Mutating a nanobody against ribosomal protein uL23

The target was large ribosomal subunit protein uL23 from Vesicomyosocius okutanii subsp. Calyptogena okutanii, and the binder was a nanobody. Nothing here was made or tested in a lab: all structures and outcomes are predictions.

Target sequence: MNQEKVLKTLLMPIVSEKMTMLSANNQYAFKVRMDSSKREIKAAVEILLGVNVENVTTLIVKGKKKIFKGRTGSRPNWKKAMVKVSAGQIIDVNRT

Starting nanobody: EVQLVESGGGLVQAGGSLRLSCVASGITDGLKSMAWYRQPPGNERDWVATIVGGGTYYADSVKGRFTVSRDNAKNTLYLQMNSLEPEDTATYYCWDYRRLIWGQGTLVTVSS

Folding the sequences together gives this model.
């Protein structure tokens, strides 16, 4: 397992109102490299976030088709990972 | 409360250098897993560099030109940007993986 590739796997956290509901259930979502595996994603999250990962689910999000003056184009596809961390582990949400 | 505040952005000529700072307030256990992202005008936010443990990692577009570092005595993350190009123009954001928080960003404009 190439550790440099593993640590580059997490491209961007996905932050939305739905993420607040998922975080209450120990779940977090990330945009990841298209060539990443569930094992690589698990390793990256455990190293970067300092947590134990119970489950990783991935899916490919299709780019939306767009049409302008009879021409068709689309945004690139991207990979989304949903990660469940162990119960009782808290990824610290900003507290006073 | 943990806050990240970026600074050091500005206008610079192509080929020039800037050093960005990201000061973390309200932390007690030091900076651990940190990253820089950037958002060019009209585009999505892109990963730039990550520092974790003793390792540093870079996007291919900045490798060899940018250096990420940290100073835990000052709770500060740095990004040294050399050989700047107009395509480096963006708002640069600090990200904390452990706390899942962003800074507010600092604008870098590179003129030709």
């Amino acid at each position: 397992m190439n550790q440099e590739k593993v640590l580059k796997t997490l491209l961007m956290p996905i932050v939305s109102e739905k993420m607040t509901m998922l975080s209450a259930n120990n779940q977090y979502a990330f945009k990841v490299r298209m060539d990443s595996s569930k094992r690589e994603i698990k390793a990256a999250v455990e190293i970067l976030l300092g947590v134990n990962v119970e489950n990783v689910t991935t899916l490919i999000v299709k780019g939306k088709k767009k049409i302008f003056k009879g021409r068709t184009g689309s945004r690139p596809n991207w990979k989304k990972a949903m990660v469940k961390v162990s119960a009782g582990q808290i990824i610290d949400v900003n507290r006073t | 409360e943990v806050q990240l505040v970026e600074s050091g952005g500005g206008l610079v000529q192509a080929g020039g250098s800037l050093r960005l700072s990201c000061v973390a307030s309200g932390i007690t256990d030091g900076l651990k897993s940190m990253a820089w992202y950037r958002q060019p005008p009209g585009n999505e936010r892109d990963w730039v560099a990550t520092i974790v443990g003793g390792g540093t990692y870079y996007a291919d577009s900045v490798k060899g030109r940018f250096t990420v570092s940290r100073d835990n005595a000052k709770n500060t993350l740095y990004l040294q940007m050399n050989s700047l190009e107009p395509e480096d123009t963006a708002t640069y954001y600090c990200w904390d993986y452990r706390r899942l928080i962003w800074g507010q960003g600092t604008l870098v404009t590179v003129s030709s």

Residues are numbered sequentially along each chain, not by an antibody scheme. In the starting model, the nanobody's Ser33 (CDR1) and Arg98 (CDR3) hydrogen-bonded to the backbone of target Leu48, and Tyr97 lay against target Leu48 and Leu49. Also in CDR3, Trp95 touched target Pro13, and Leu100 met target Tyr28 and Ile91. From CDR2, Val52 contacted target Leu7 and Leu48, while Tyr57 rested on helical target residues Glu4 and Leu7. The framework took part too: Tyr37 hydrogen-bonded to the backbone of target Leu11, and Glu44 formed salt bridges with target Lys31 and Arg75.

Each mutant was built on, and compared with, the best design up to that point, called the parent sequence.

1. S33F+Y57N ranked far worse than the starting design and had no reliable pose. Binder Ser33 had bonded to the backbone of target Leu48, which a bulky phenylalanine side chain cannot do. Asn57 also offered less nonpolar surface than tyrosine for target Leu7. Either change could have been responsible.

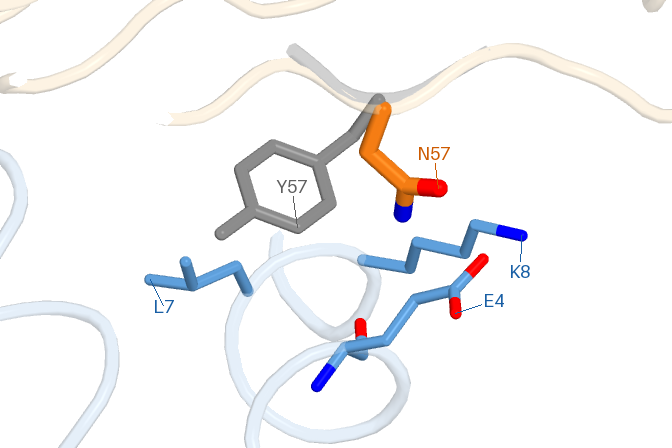
Y57N overlaid on the parent's pose near target Glu4, Leu7 and Lys8, with the old side chain gray, the new one orange and target residues blue. Dashes in these pictures mark polar contacts in a single prediction; a bond that most other predictions lack is treated as absent in the text.

2. With Y97R+R98Q, the ranking fell steeply, and the nanobody could not be placed with confidence. In the parent, these CDR3 neighbors covered target Leu48, Leu49 and Gly50. Swapping a ring for a charged side chain beside the leucines was plausibly costly, though shortening Arg98 may have contributed.

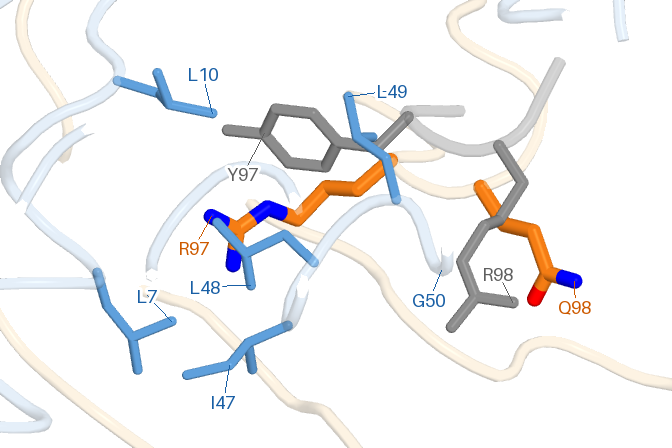
Y97R and R98Q with target Leu48, Leu49 and Gly50.

3. R98L+L100M ranked worse, again without a trustworthy pose. Leucine lacks the hydrogen-bond donors that arginine could offer the backbone of target Leu48. Methionine kept position 100 hydrophobic, as its contacts with target Tyr28 and Ile91 would suggest it should be, but its effect could not be separated out.

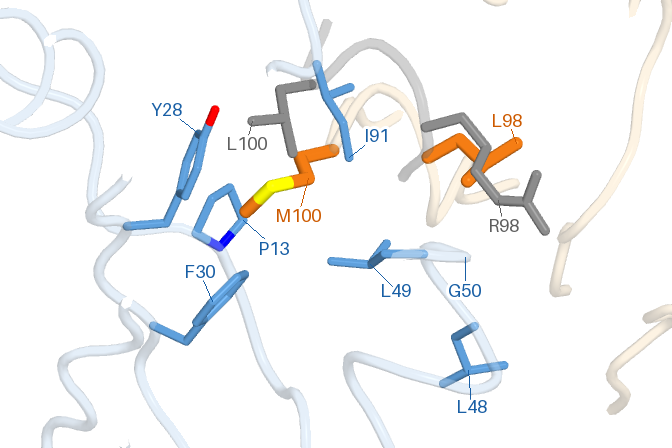
R98L and L100M with target Tyr28, Leu48, Leu49 and Ile91.

4. G54S+Y57I ranked better and became the parent sequence. Position 54 in CDR2 had no steady target contact as either glycine or serine. Ile57 kept tyrosine's contact with target Leu7 but not with Glu4, and framework Trp102 picked up target Met12. A compact aliphatic side chain may have suited Leu7, but the contacts did not clearly explain the gain, and neither mutation was tested alone.

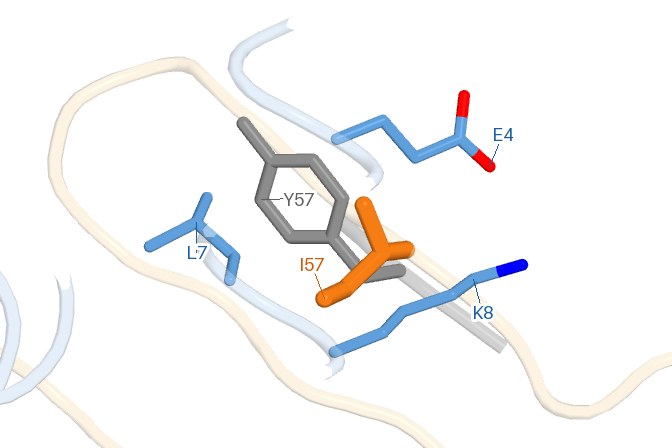
Y57I beside target Glu4, Leu7 and Lys8.

5. S33K+Y97F came out far worse than the new parent, with no dependable placement. Phenylalanine preserved the ring that had lain on target Leu48 and Leu49, losing only the hydroxyl. Lysine put a long, charged chain where a small serine had fitted against Leu48. That looked like the harsher change, although the pair could not prove it.

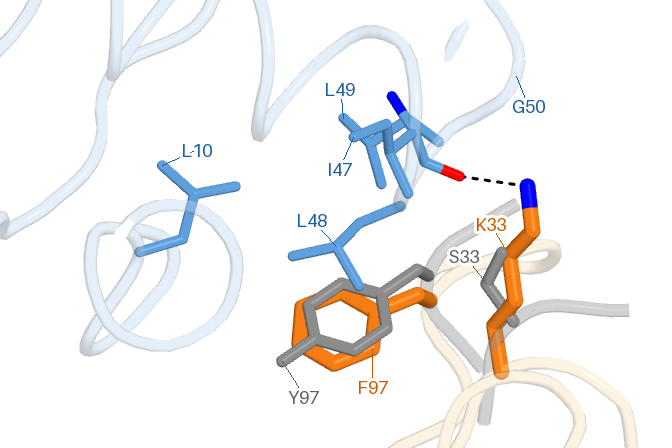
S33K and Y97F near target Ile47, Leu48 and Leu49.

6. Y97F+R98N ranked worse. Phe97 still lay against target Leu48 and Leu49, as tyrosine had. In this parent, Arg98 bonded to the backbone of both leucines and touched Gly50, whereas Asn98 only grazed the leucines and target Ile91. Asparagine was probably too short to replace those bonds.

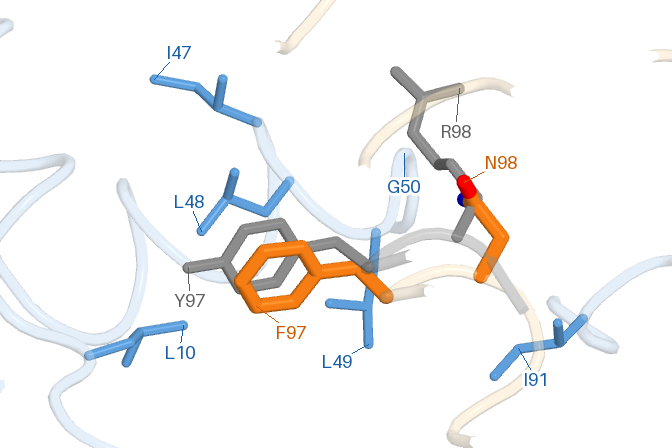
Y97F and R98N with target Leu48, Leu49, Gly50 and Ile91.

7. On its own, Y97L ranked far worse and left the pose uncertain. This pinned a large loss on position 97 alone. Hydrophobicity was evidently not enough in this parent, and a broad, flat ring may have covered target Leu48 and Leu49 better than a branched side chain could.

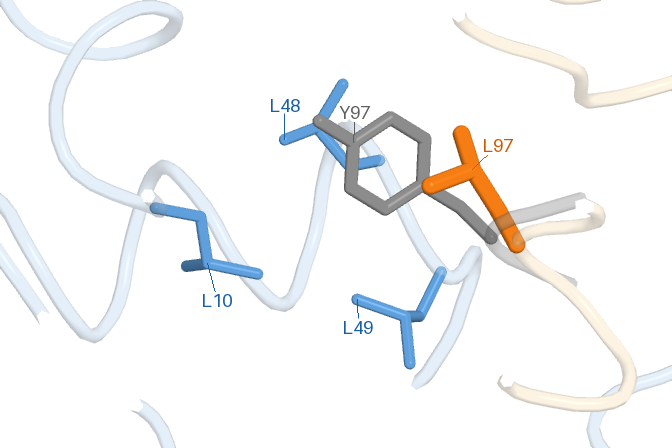
Y97L near target Leu10, Leu48 and Leu49.

8. V52M ranked below the parent. Valine in CDR2 had spanned target Leu7 and Leu48, but methionine touched only Leu7. Binder Leu100 also lost a contact with target Val93. The short, branched valine seemed to fit between the two leucines better than a longer, flexible chain.

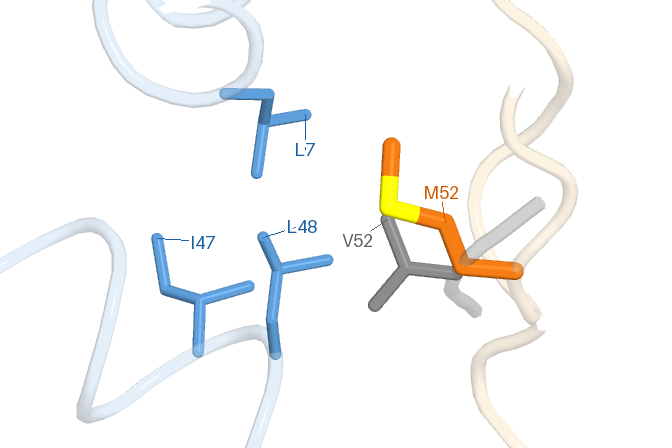
V52M with target Leu7, Ile47 and Leu48.

9. Y97D ranked far worse, and no convincing pose emerged. Aspartate removed the ring from target Leu48 and Leu49 and introduced a negative charge. Carboxylates are costly to shield from water, so this nonpolar surface was probably a poor partner for one.

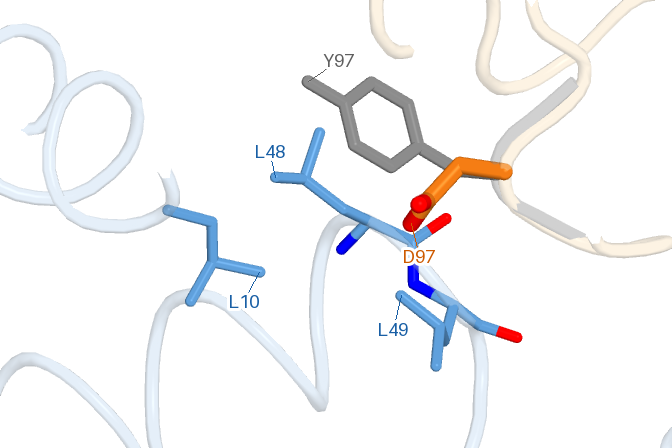
Y97D overlaid on the parent's pose near target Leu10, Leu48 and Leu49.

10. I57T+W95F ranked about the same, so the parent was retained. Thr57 touched target Leu7 as isoleucine had, and Phe95 took over tryptophan's contact with target Pro13. Threonine is also branched near the backbone and phenylalanine is also aromatic, which may explain why the pair was tolerated.

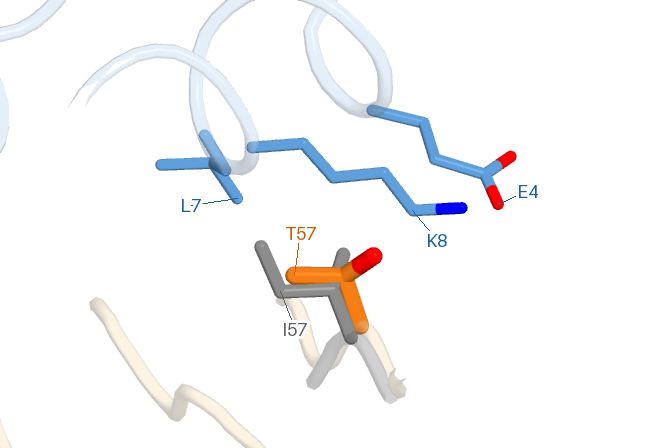
I57T beside target Glu4, Leu7 and Lys8.

11. The single mutation L100N ranked far worse, with no reliable pose. Binder Leu100 had been resting on target Tyr28, Ile91 and Val93. Asparagine is similar in size but polar, so the loss suggested that this patch favored a hydrophobic partner.

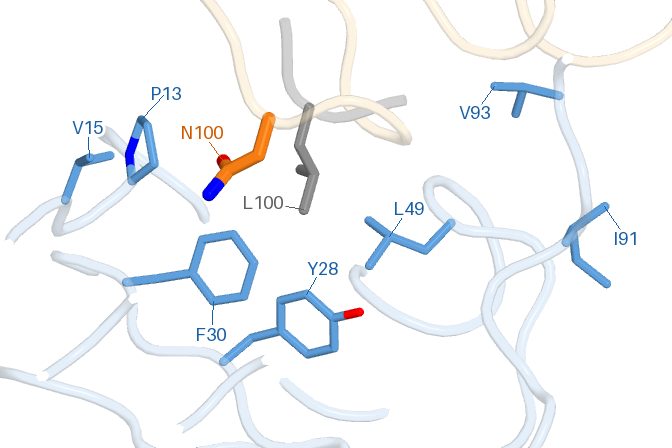
L100N with target Pro13, Tyr28, Phe30, Ile91 and Val93.

12. For S33N+Y97K, the ranking was far worse and the placement unresolved. Both binder positions had contacted target Leu48. Asparagine could in principle still donate a hydrogen bond, but lysine replaced the ring at 97 with a flexible, charged chain. Given the single mutants there, that change might have been enough.

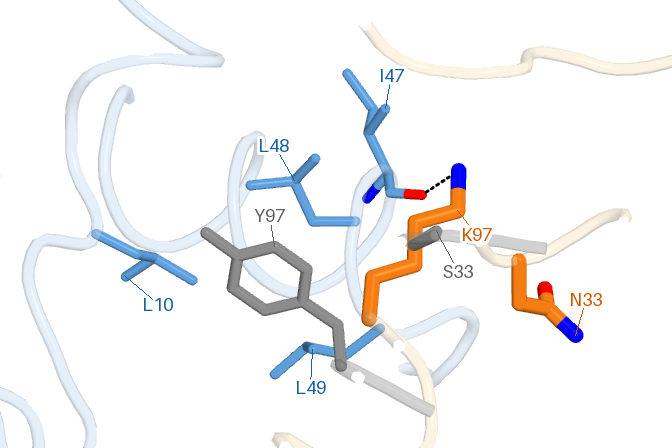
S33N and Y97K near target Ile47, Leu48 and Leu49.

13. S33T+I57F also ranked far worse, without a confident pose. Threonine kept serine's hydroxyl but added a methyl group that may have crowded target Leu48. Phenylalanine put a ring back beside target Leu7, where the starting design had held a tyrosine. Neither change obviously accounted for so large a drop.

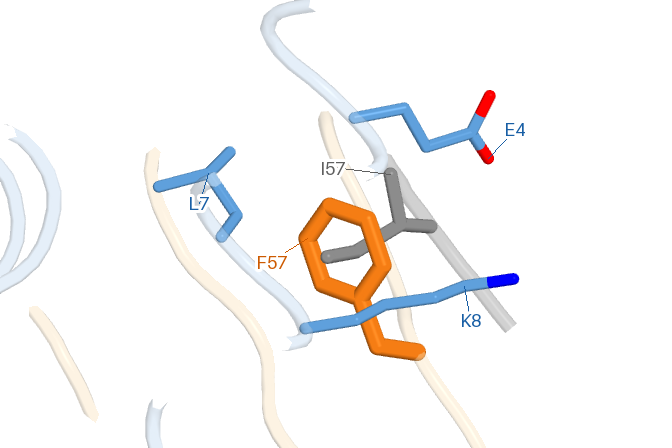
I57F beside target Glu4, Leu7 and Lys8.

14. S33A+W95I left the ranking essentially unchanged and was not carried forward. Ala33 still touched target Leu48 without serine's hydrogen bond, and Ile95 stayed on target Pro13. Binder Arg98 gained a bond to the backbone of target Ile47 and Leu100 reached Pro13, while Tyr97 lost target Leu49. In this combination, neither the hydroxyl at 33 nor the ring at 95 was essential.

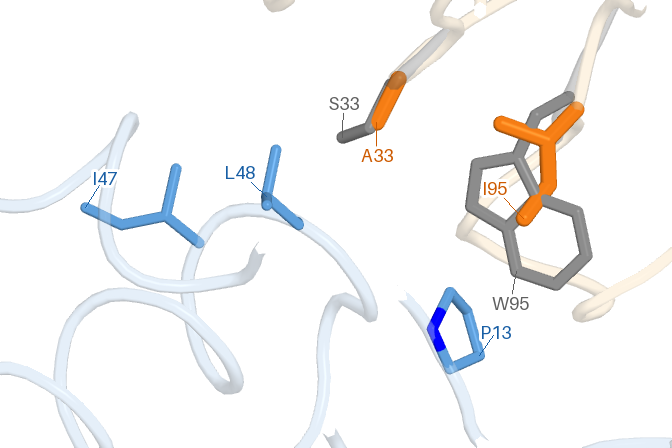
S33A and W95I with target Pro13, Ile47 and Leu48.

15. S33N+Y97L ranked worse. Asn33 kept the bond to the backbone of target Leu48 but lost serine's packing, and Leu97 touched both Leu48 and Leu49. The pose shifted: binder Tyr37 moved its bond from the backbone of target Leu11 to Leu10, and both Tyr37 and Arg45 left target Met12. Binder Trp47 and Thr50 gained target Leu7 and Leu48, respectively. The drop was smaller than for Y97L alone, so Asn33 may have partly compensated by supporting this other arrangement.

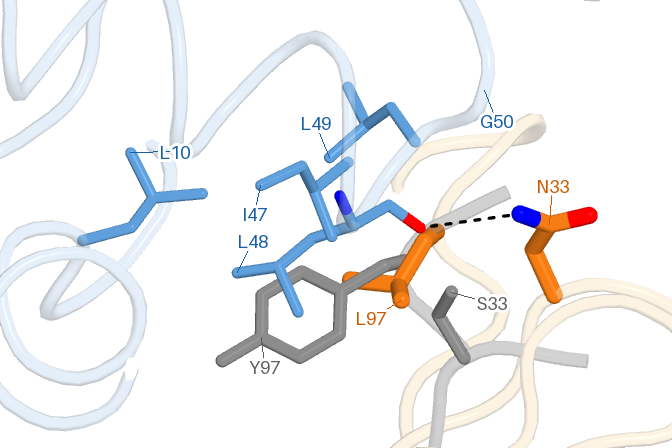
S33N and Y97L near target Leu10, Leu48 and Leu49.

16. S33Q+R99M ranked far below the parent. Gln33 touched target Leu48 but no longer bonded to its backbone, and binder Arg98 lost its bond there too. Position 99 hardly met the target as either arginine or methionine. The longer glutamine may have disturbed the fit around Leu48, although an effect of Met99 on the CDR3 loop remained possible.

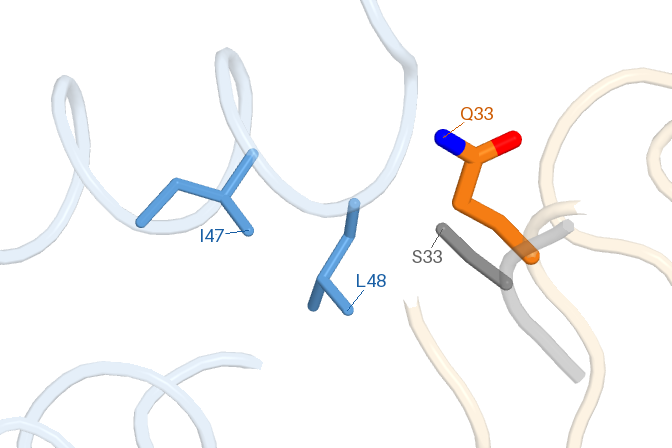
S33Q beside target Ile47 and Leu48.

17. L100W ranked better and became the parent sequence. Where leucine had touched target Tyr28, Ile91 and Val93, tryptophan lay against Pro13, Val15, Tyr28, Phe30 and Leu49. Binder Trp95 also gained target Val15. The large indole ring apparently filled this hydrophobic patch more completely, and with no accompanying mutation the gain belonged to Trp100.

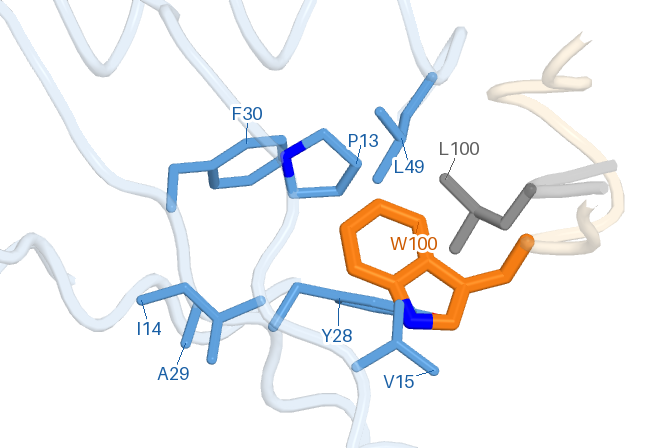
L100W with target Pro13, Val15, Tyr28, Phe30 and Leu49.

18. With T50K+G55L, the ranking was better again, and this mutant took over as parent. Thr50 had only brushed target Leu48, whereas Lys50 hydrogen-bonded to the backbone of target Leu7 and Leu10. Leu55 rested on Leu7, where glycine had made no steady contact. Binder Trp47 gained target Leu11 and Val52 gained Ile47, while Tyr58 lost its backbone bond to target Lys8 and Trp102 left Met12. Lysine's reach toward backbone carbonyls and leucine's nonpolar surface could both have helped.

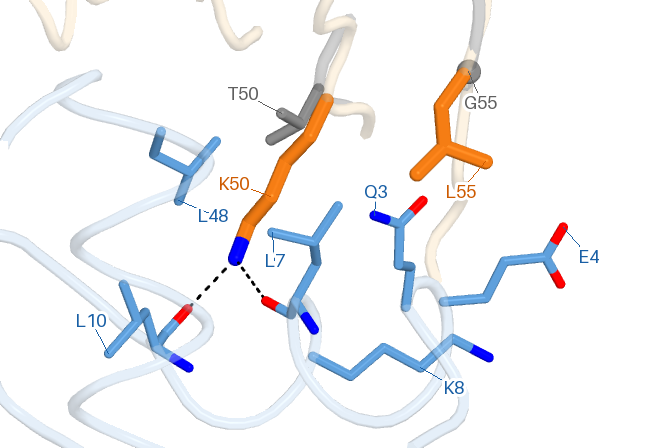
T50K and G55L with target Leu7, Lys8, Leu10 and Leu48.

19. L55P+W100G ranked worse and was discarded. Pro55 lost leucine's contact with target Leu7, and Gly100 gave up tryptophan's contacts with target Pro13, Val15, Tyr28 and Phe30. Smaller gains, with binder Val52 on target Leu7, Ile57 on Lys8 and Trp102 on Met12, did not make up for this. The drop was milder than for L100N on an earlier parent, perhaps because an empty space cost less than a buried polar group, or because Lys50 helped hold the pose.

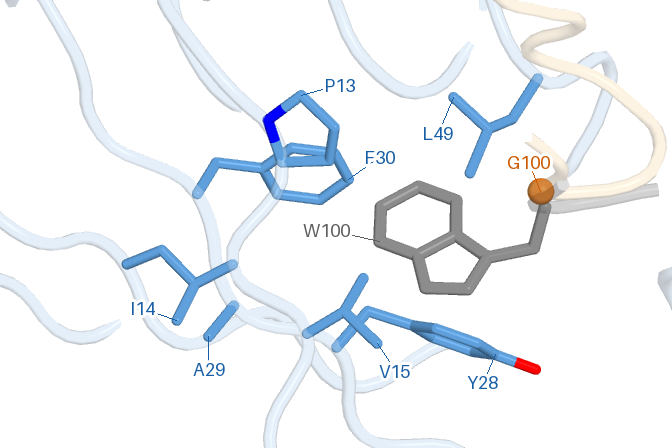
W100G with target Pro13, Val15, Tyr28 and Phe30.

The best design overall was mutant 18, carrying T50K+G54S+G55L+Y57I+L100W. It ranked far better than the start, and its interface was predicted with confidence.

Final nanobody: EVQLVESGGGLVQAGGSLRLSCVASGITDGLKSMAWYRQPPGNERDWVAKIVGSLTIYADSVKGRFTVSRDNAKNTLYLQMNSLEPEDTATYYCWDYRRWIWGQGTLVTVSS

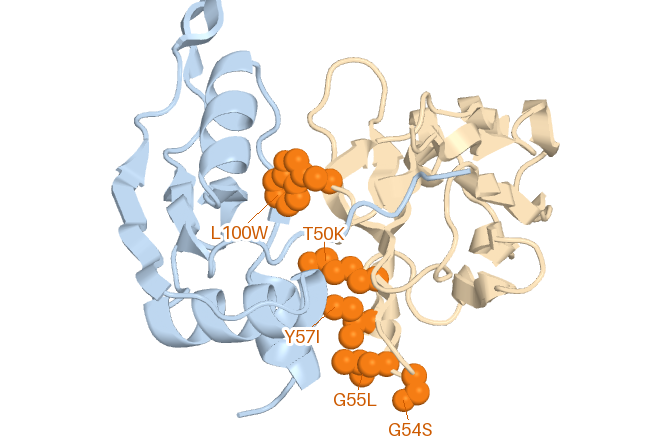
The whole final complex, with the target pale blue, the binder pale orange and the side chains that differ from the start as orange spheres.

Taken together, the predictions favored hydrophobic cover for the target's nonpolar patches, plus hydrogen bonds to its exposed backbone. At target Leu48 and Leu49, that meant an aromatic ring at binder 97, preferably the original tyrosine, and the long reach of Arg98. Position 33 did best when small, as serine or alanine. Every mutant with something larger there ranked lower, though each also carried a second mutation.

The target patch of Pro13, Val15, Tyr28 and Phe30 favored tryptophan at binder 100, while neighboring position 95 tolerated other hydrophobic residues in the pairs tried. Around target Leu7, the preferred arrangement was Lys50 bonding to the backbone, Leu55 and Ile57 against the helix, and a compact Val52 toward target Ile47 and Leu48. The framework's Tyr37 and Trp47 remained on the target stretch from Lys8 to Pro13, and Glu44 stayed paired with target Lys31, although none of these was mutated.

The predictions argued against charged or aliphatic residues at binder 97, shorter replacements for Arg98, bulk at 33, methionine at 52, and a polar or missing side chain at 100.